# Designing a minibinder against an HMA domain-containing protein

The target is an HMA domain-containing protein from Flavobacteriales.

Target sequence: MKNLLAFALVATLGISAQAQNKNAKHDLHVKGNCEQCKERIEKAAYAVKGVKVATWDVDSHNLHIVLNETKNKVDAVENAVVAAGHDTNDKRADDKVYDNLHSCCLYERDEEEGEHVTETSPKKEEDHTNHQH

Starting binder: PNLSEEEIIEALYEMAYNLMDYIDEADEAAEEEDEEGGEEAKEARKARRKERRYRRKKALSQAMHRMIERARELLQQ

The predicted pose of the binder on its target:
Amino acid sequence: MKNLLAFALVATLGISAQAQNKNAKHDLHVKGNCEQCKERIEKAAYAVKGVKVATWDVDSHNLHIVLNETKNKVDAVENAVVAAGHDTNDKRADDKVYDNLHSCCLYERDEEEGEHVTETSPKKEEDHTNHQH
Amino acid sequence: PNLSEEEIIEALYEMAYNLMDYIDEADEAAEEEDEEGGEEAKEARKARRKERRYRRKKALSQAMHRMIERARELLQQ
């Protein structure tokens, strides 16, 4: 009997520790076009500590994530997929990383219209193609 | 009278996810002792270990999903 009460108390304490969500669900839009992209995106996401589910859908471009937020925030997952060469709605992969993807993985990117022209410092045109961020 | 079908399924997913946390913690503890060898050998072992962990985590996540969805089907019979 007292062992059952001890188990119940431990379970209750575990639940009360979730001031942070151990099973937070997130959805990110991640650009990509093929099954090789799916593998790359999911591998990058699973490398982030605390990721329990990372499923990218090639048709919707949705990356579904279940994450233990006591370990990392979803921003870490977004940063990992971007570092692997895959743009999100909020972040753009390094052009060199993107350009080095296999040709079948060169998905269409949003244009960075006027990044040279709309900058307060428009005179740096000669280097803008290298620093579109 | 007790739990709805959806509440049962949600509990099963939570249990599966908690198991994945335990497995991750065990893998991390095992990795900390692998510091032997030259720099290239260490990097090669780290890369292989990361690939195996990725494959296992993905396969486990998919297997748990299939098992829980099968349970959902049985509850609907």
């Amino acid at each position: 009997m007292k062992n059952l009460l001890a188990f119940a108390l431990v379970a209750t304490l575990g639940i009360s520790a979730q001031a942070q969500n151990k099973n937070a669900k997130h959805d990110l839009h991640v650009k990509g076009n093929c099954e090789q992209c799916k593998e790359r995106i999911e591998k990058a996401a699973y490398a982030v500590k605390g990721v329990k589910v990372a499923t990218w859908d090639v048709d919707s471009h949705n990356l579904h994530i279940v994450l233990n937020e006591t370990k990392n925030k979803v921003d870490a997952v977004e940063n990992a997929v971007v570092a692997a060469g895959h743009d999100t709605n909020d972040k753009r992969a390094d052009d060199k990383v993107y350009d080095n993807l296999h040709s079948c993985c060169l998905y269409e990117r949003d244009e960075e219209e006027g990044e040279h022209v709309t900058e307060t410092s428009p005179k740096k045109e000669e280097d803008h193609t290298n620093h579109q961020h | 009278p007790n739990l709805s079908e959806e509440e049962i399924i949600e509990a099963l997913y939570e249990m599966a996810y908690n198991l994945m946390d335990y497995i991750d913690e065990a893998d991390e503890a095992a990795e900390e002792e692998d510091e032997e060898g030259g720099e290239e050998a260490k990097e090669a072992r780290k890369a292989r270990r990361k690939e195996r962990r990725y494959r296992r985590k993905k396969a486990l996540s998919q297997a748990m999903h299939r098992m829980i969805e099968r349970a959902r089907e049985l509850l609907q019979q």

All structures and effects on binding described here are computed predictions, not laboratory measurements.

## 1. N18→D

Problem: What's the verdict on N18→D?

Solution: Neutral, with predicted binding about the same. In the binder's first helix, N18 only grazes target N23, and the aspartate only grazes target K22. The new negative charge forms no salt bridge, which may explain its lack of effect. The starting design remains the incumbent, the best design so far.

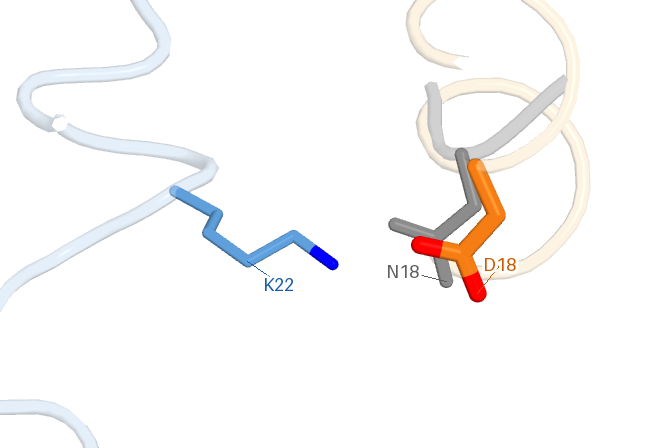
N18→D near target K22, with the old binder laid onto the new pose, the old side chain gray, the new one orange and target residues blue. Here and below, any dashes link polar atoms that lie close in one sampled model; the text counts only contacts that most of the models share.

## 2. S61→I

Problem: Could you tell me whether S61→I is likely to hurt the interaction?

Solution: No, the predicted interaction stays about the same. From the binder's second helix, S61 hydrogen-bonds to the backbone of target K52. Isoleucine has no hydroxyl and rests against target V53 instead, apparently an even trade of polar for nonpolar contact. The incumbent keeps serine.

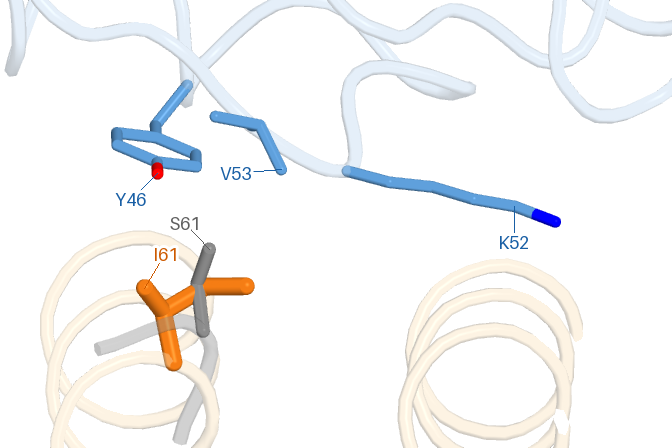
S61→I with target Y46, K52 and V53.

## 3. E51→K

Problem: Does E51→K improve binding to the target?

Solution: No, it makes predicted binding worse. E51, in the binder's second helix, forms a salt bridge with target K43 but also sits near the like-charged target E39. Lysine finds no lasting partner, the binder settles differently, and its R55 loses a salt bridge to target E39. The attraction to K43 seems to matter more than the nearby repulsion, and E51 stays.

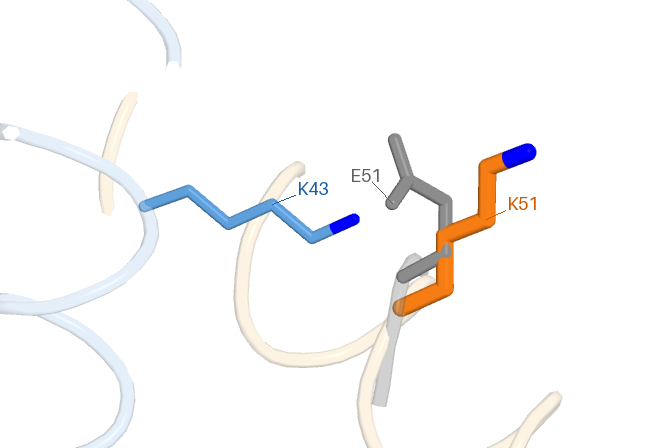
E51→K with target K43.

## 4. D24→F

Problem: What's the verdict on D24→F?

Solution: Favourable: predicted binding improves. D24, in the binder's first helix, merely brushes target V51, whereas phenylalanine lies against target K52. A lysine's long hydrocarbon stem is a good surface for an aromatic ring, which plausibly outweighs losses such as the salt bridge from binder E28 to target K49. This variant becomes the incumbent.

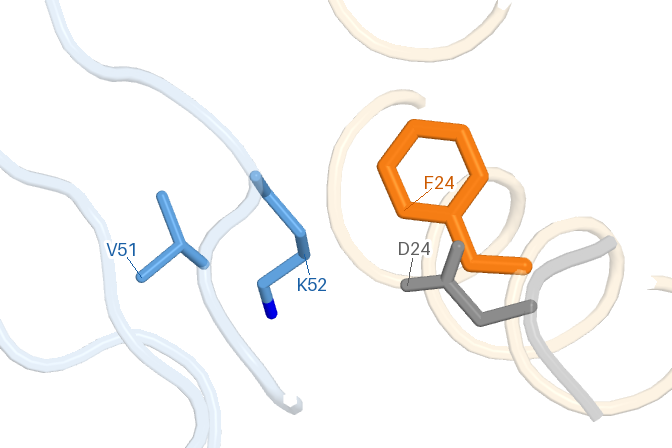
D24→F with target V51 and K52.

## 5. G37→R

Problem: Would you say G37→R is likely to hurt the interaction?

Solution: Yes, it is predicted to hurt badly. Neither residue at this binder loop position holds a contact with the target, yet binder Y54 and K58 lose their polar bonds to target E39. The cause is unclear, though the loop may need glycine's unusual backbone freedom. G37 stays.

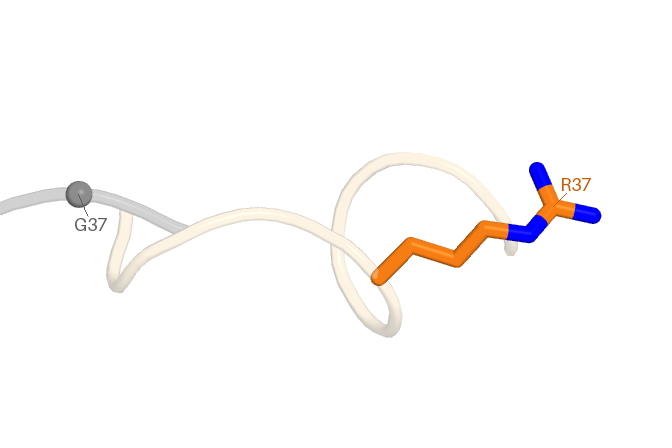
G37→R, with the old binder laid onto the new pose and no target residue close enough to draw.

## 6. D21→E

Problem: Does D21→E improve binding to the target?

Solution: No, modelled binding gets worse. D21, in the binder's first helix, makes a salt bridge to target K52 and a hydrogen bond to target N68. The longer glutamate keeps these and adds a salt bridge to target K71. However, the binder moves, its Y17 leaving target K52 and its E28 leaving target K49. The extra length probably disturbs the surrounding fit, and the incumbent keeps D21.

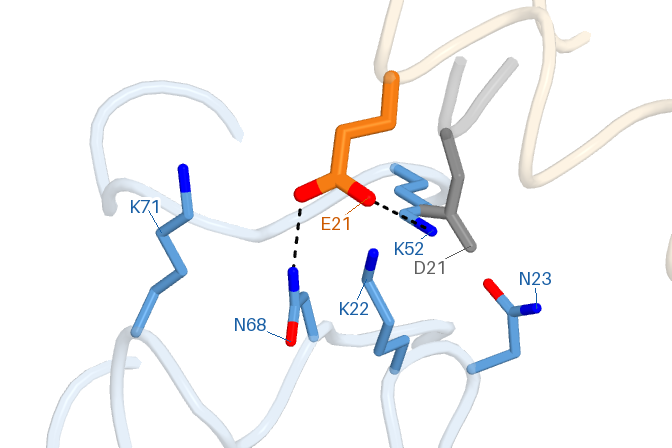
D21→E with target K22, N23, K52, N68 and K71.

## 7. A59→P

Problem: What's the verdict on A59→P?

Solution: Favourable, with stronger predicted binding. Neither alanine nor proline engages the target from this spot in the binder's second helix. Elsewhere, binder K50 comes to rest against target K43, A44 and A47, while binder Y54 and K58 give up their polar bonds to target E39. Proline often bends a helix and may reposition this one usefully, although the contacts don't establish that. The new incumbent carries both F24 and P59.

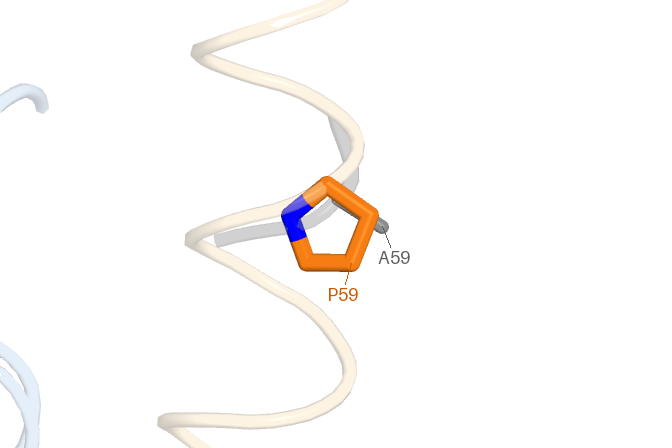
A59→P, with no target residue close enough to draw.

## 8. S61→M

Problem: If it isn't too much trouble, is S61→M likely to hurt the interaction?

Solution: Yes, the prediction is far worse. Serine hydrogen-bonds to the backbone of target K52, but with methionine the binder cannot be placed reliably. Isoleucine was tolerated in the starting design, so losing the hydroxyl is unlikely to be the whole story. Methionine may be too long, or the incumbent may have less room here. S61 stays.

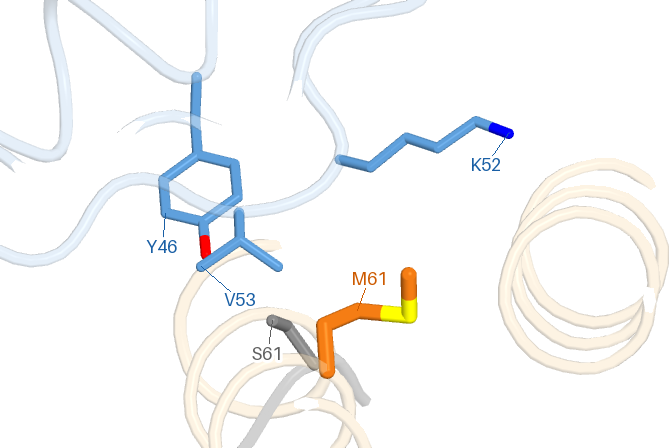
S61→M with target Y46, K52 and V53.

## 9. E51→Q

Problem: Does E51→Q improve binding to the target?

Solution: No, predicted binding weakens. Glutamine has nearly glutamate's shape and still reaches target K43, but a neutral hydrogen bond replaces the salt bridge. Together with the lysine variant, this suggests that the negative charge itself is valuable. The incumbent is unchanged.

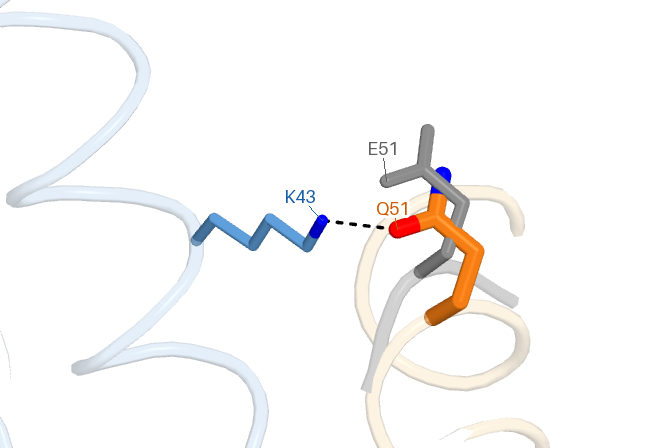
E51→Q with target K43.

## 10. R53→Y

Problem: What's the verdict on R53→Y?

Solution: Unfavourable, with much weaker predicted binding. R53, in the binder's second helix, lies along target A47 and K49 and hydrogen-bonds to the backbone of A47. Tyrosine only leans on A47, and binder F24 also loses touch with target K52. Arginine's reach and hydrogen bonding appear well worth placing a positive charge near target K49, and R53 is kept.

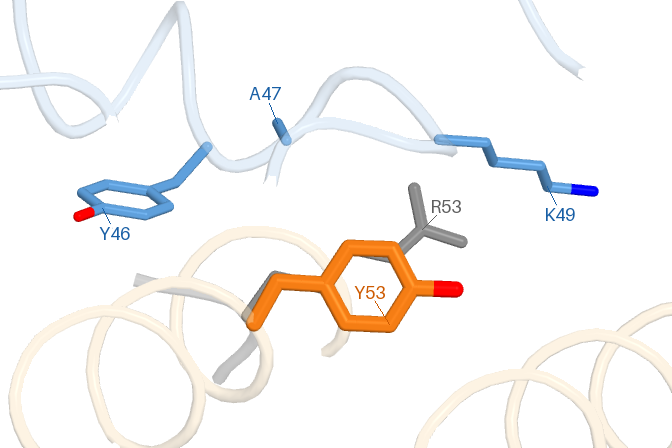
R53→Y with target Y46, A47 and K49.

## 11. Y13→W

Problem: Could you let me know whether Y13→W is likely to hurt the interaction?

Solution: Yes, the model suggests it does. Y13, in the binder's first helix, sits against H133, the target's last residue. Tryptophan does not sustain that contact, perhaps because its larger ring system fits poorly. The incumbent retains tyrosine.

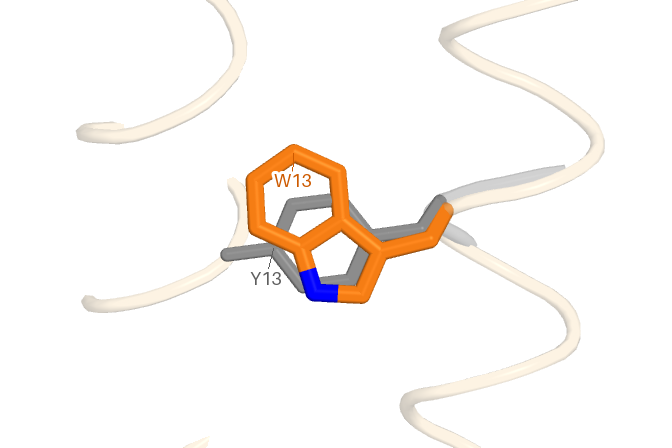
Y13→W, with the old binder laid onto the new pose and no target residue close enough to draw.

## 12. F24→M

Problem: Does F24→M improve binding to the target?

Solution: No, computed binding is worse. Both side chains lie against target K52, so the contacts alone don't explain the difference. A flat, rigid ring may cover the lysine better than a flexible methionine does. F24 stays.

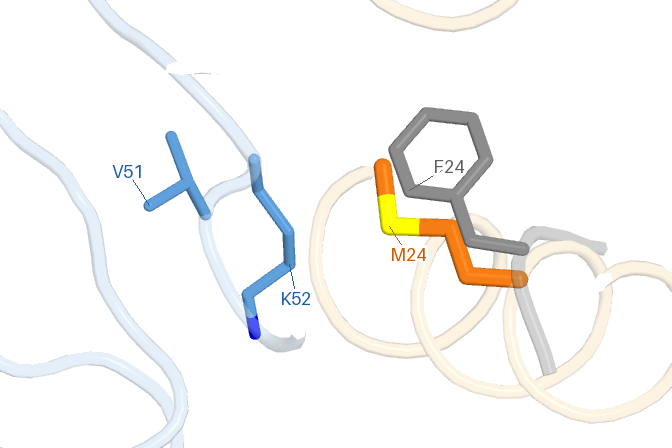
F24→M with target V51 and K52.

## 13. E28→G

Problem: What's the verdict on E28→G?

Solution: Unfavourable: predicted binding drops sharply. E28, in the binder's first helix, rests against target K49, and glycine has no side chain to offer. Glycine also tends to destabilize helices, so the cost may combine a lost contact with a looser scaffold. E28 is retained.

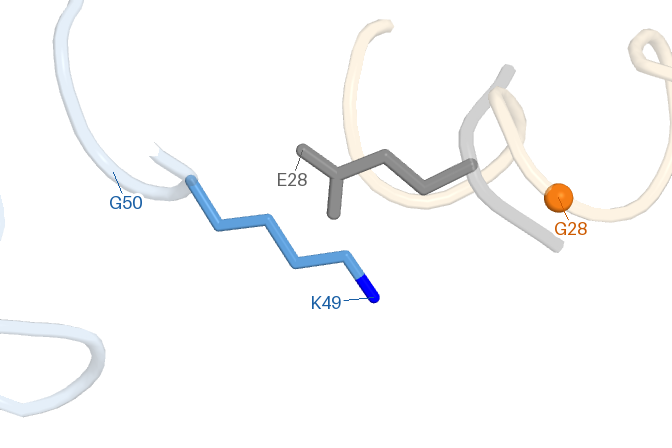
E28→G with target K49 and G50.

## 14. E51→R

Problem: Would you expect E51→R to hurt the interaction?

Solution: Yes, predicted binding suffers greatly. Glutamate pairs with target K43, while the arginine variant yields no trustworthy binding arrangement. A bulky positive group facing that lysine is a likely cause, consistent with the setbacks for lysine and glutamine here. The incumbent keeps E51.

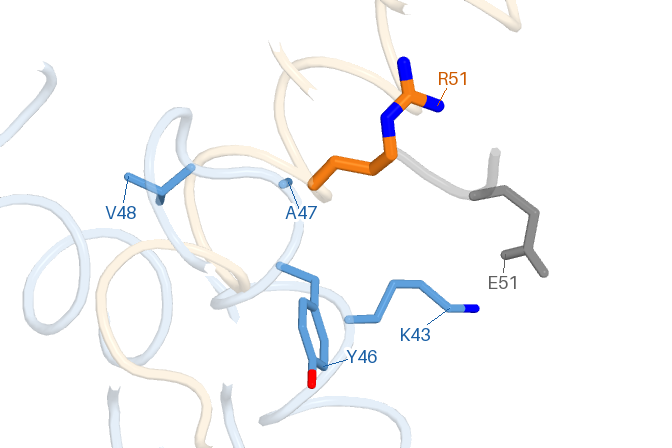
E51→R with target K43, Y46, A47 and V48, the variant laid onto the earlier design's pose.

## 15. H65→Y

Problem: Does H65→Y improve binding to the target?

Solution: No, it's predicted to be roughly neutral. At this position in the binder's second helix, neither ring stays in contact with the target, so the replacement presumably has little to act on. The incumbent stands.

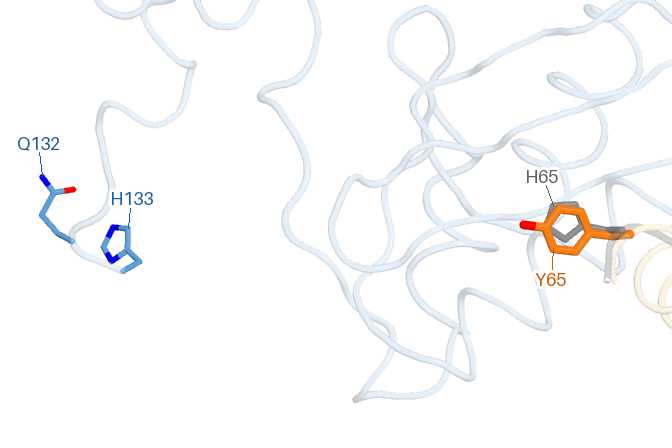
H65→Y with target Q132 and H133.

## 16. Y17→M

Problem: What's the verdict on Y17→M?

Solution: Unfavourable, with weaker modelled binding. From the binder's first helix, Y17 nestles among target N23, K52, V53 and V66 and hydrogen-bonds to the backbone of target H133. Methionine still touches N23 and K52 but loses the valines and the hydrogen bond. The site seems to suit a broad ring with a polar tip, and Y17 stays.

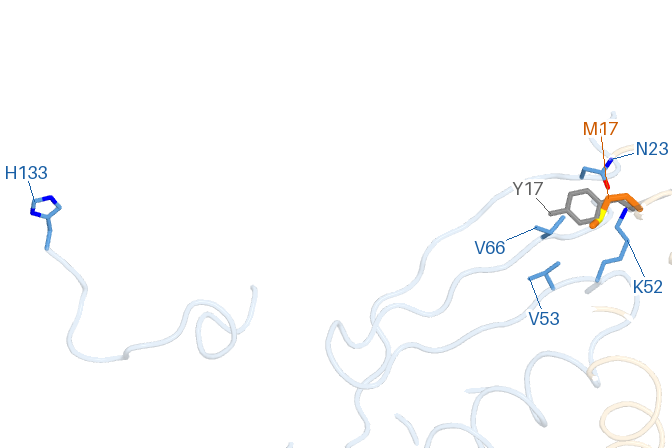
Y17→M with target N23, K52, V53, V66 and H133.

## 17. F24→V

Problem: Could you tell me whether F24→V is likely to hurt the interaction?

Solution: Yes, and the predicted loss is large. Valine gives up phenylalanine's contact with target K52, probably because it is too short. Methionine reaches that lysine and costs less, while aspartate lacks the contact, so reach and shape appear to matter beyond simply being nonpolar. F24 remains.

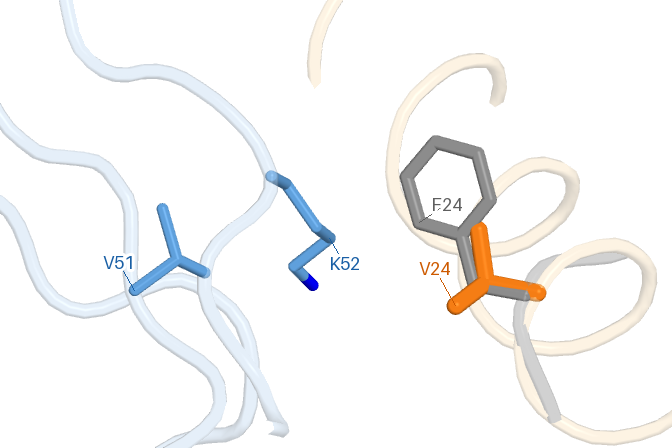
F24→V with target V51 and K52.

## 18. R72→Y

Problem: Does R72→Y improve binding to the target?

Solution: No, it worsens predicted binding. R72, late in the binder's second helix, only skims target H133, and tyrosine makes no lasting contact. So faint a change in contacts does not readily explain the result. The incumbent keeps R72.

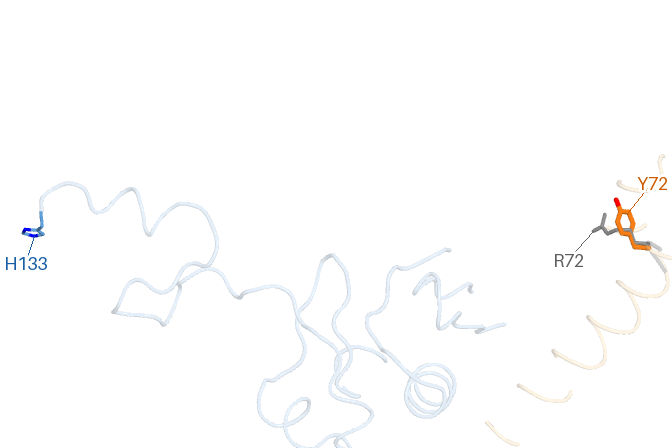
R72→Y with target H133.

## The final design

The best design overall carries D24→F + A59→P. It is predicted to bind far better than the starting design, and its interface is modelled with confidence.

Final binder: PNLSEEEIIEALYEMAYNLMDYIFEADEAAEEEDEEGGEEAKEARKARRKERRYRRKKPLSQAMHRMIERARELLQQ

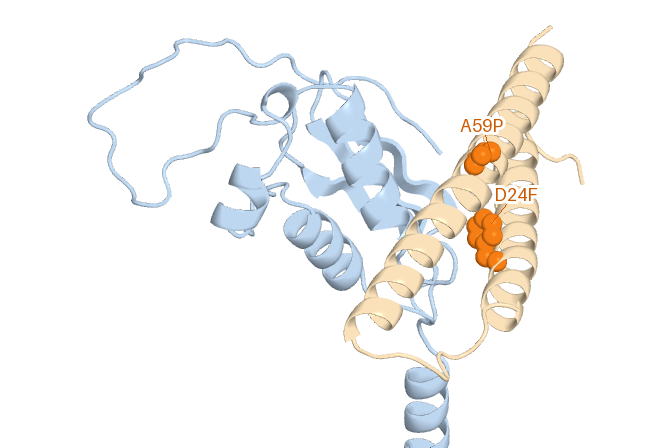
The final complex, with the target pale blue, the binder pale orange and the side chains that differ from the start as orange spheres.

## What this target wants from a binder

The predictions favor a first helix that surrounds target K52 and its neighbors. Binder position 17 suits tyrosine, which reaches target V53 and V66, position 21 suits the short acid aspartate, and position 24 suits phenylalanine. Alongside them, binder Y13 meets target H133 and binder E28 meets target K49. Binder M20 on target K52 and the salt bridge from binder E25 to target K71 also contribute contacts, though neither position is varied.

On the second helix, the predictions favor a negative charge at 51 for target K43, arginine at 53 for the backbone of target A47, and serine at 61 for the backbone of target K52, with isoleucine tolerated there in the starting design. Binder K50, Y54, K57 and K58, also unvaried, cover the target helix around K43 and Y46. Away from direct contact, proline is preferred to alanine at 59 and glycine to arginine at 37.

The modelled results argue against removing or reversing the charge at binder position 51, lengthening the acid at 21, giving up the rings at 17 and 24, and placing tryptophan at 13, glycine at 28, methionine at 61, or tyrosine at 53 or 72. This lysine-rich surface appears to reward acids of the right length and rings that lie along its side chains, provided the neighboring contacts stay in place.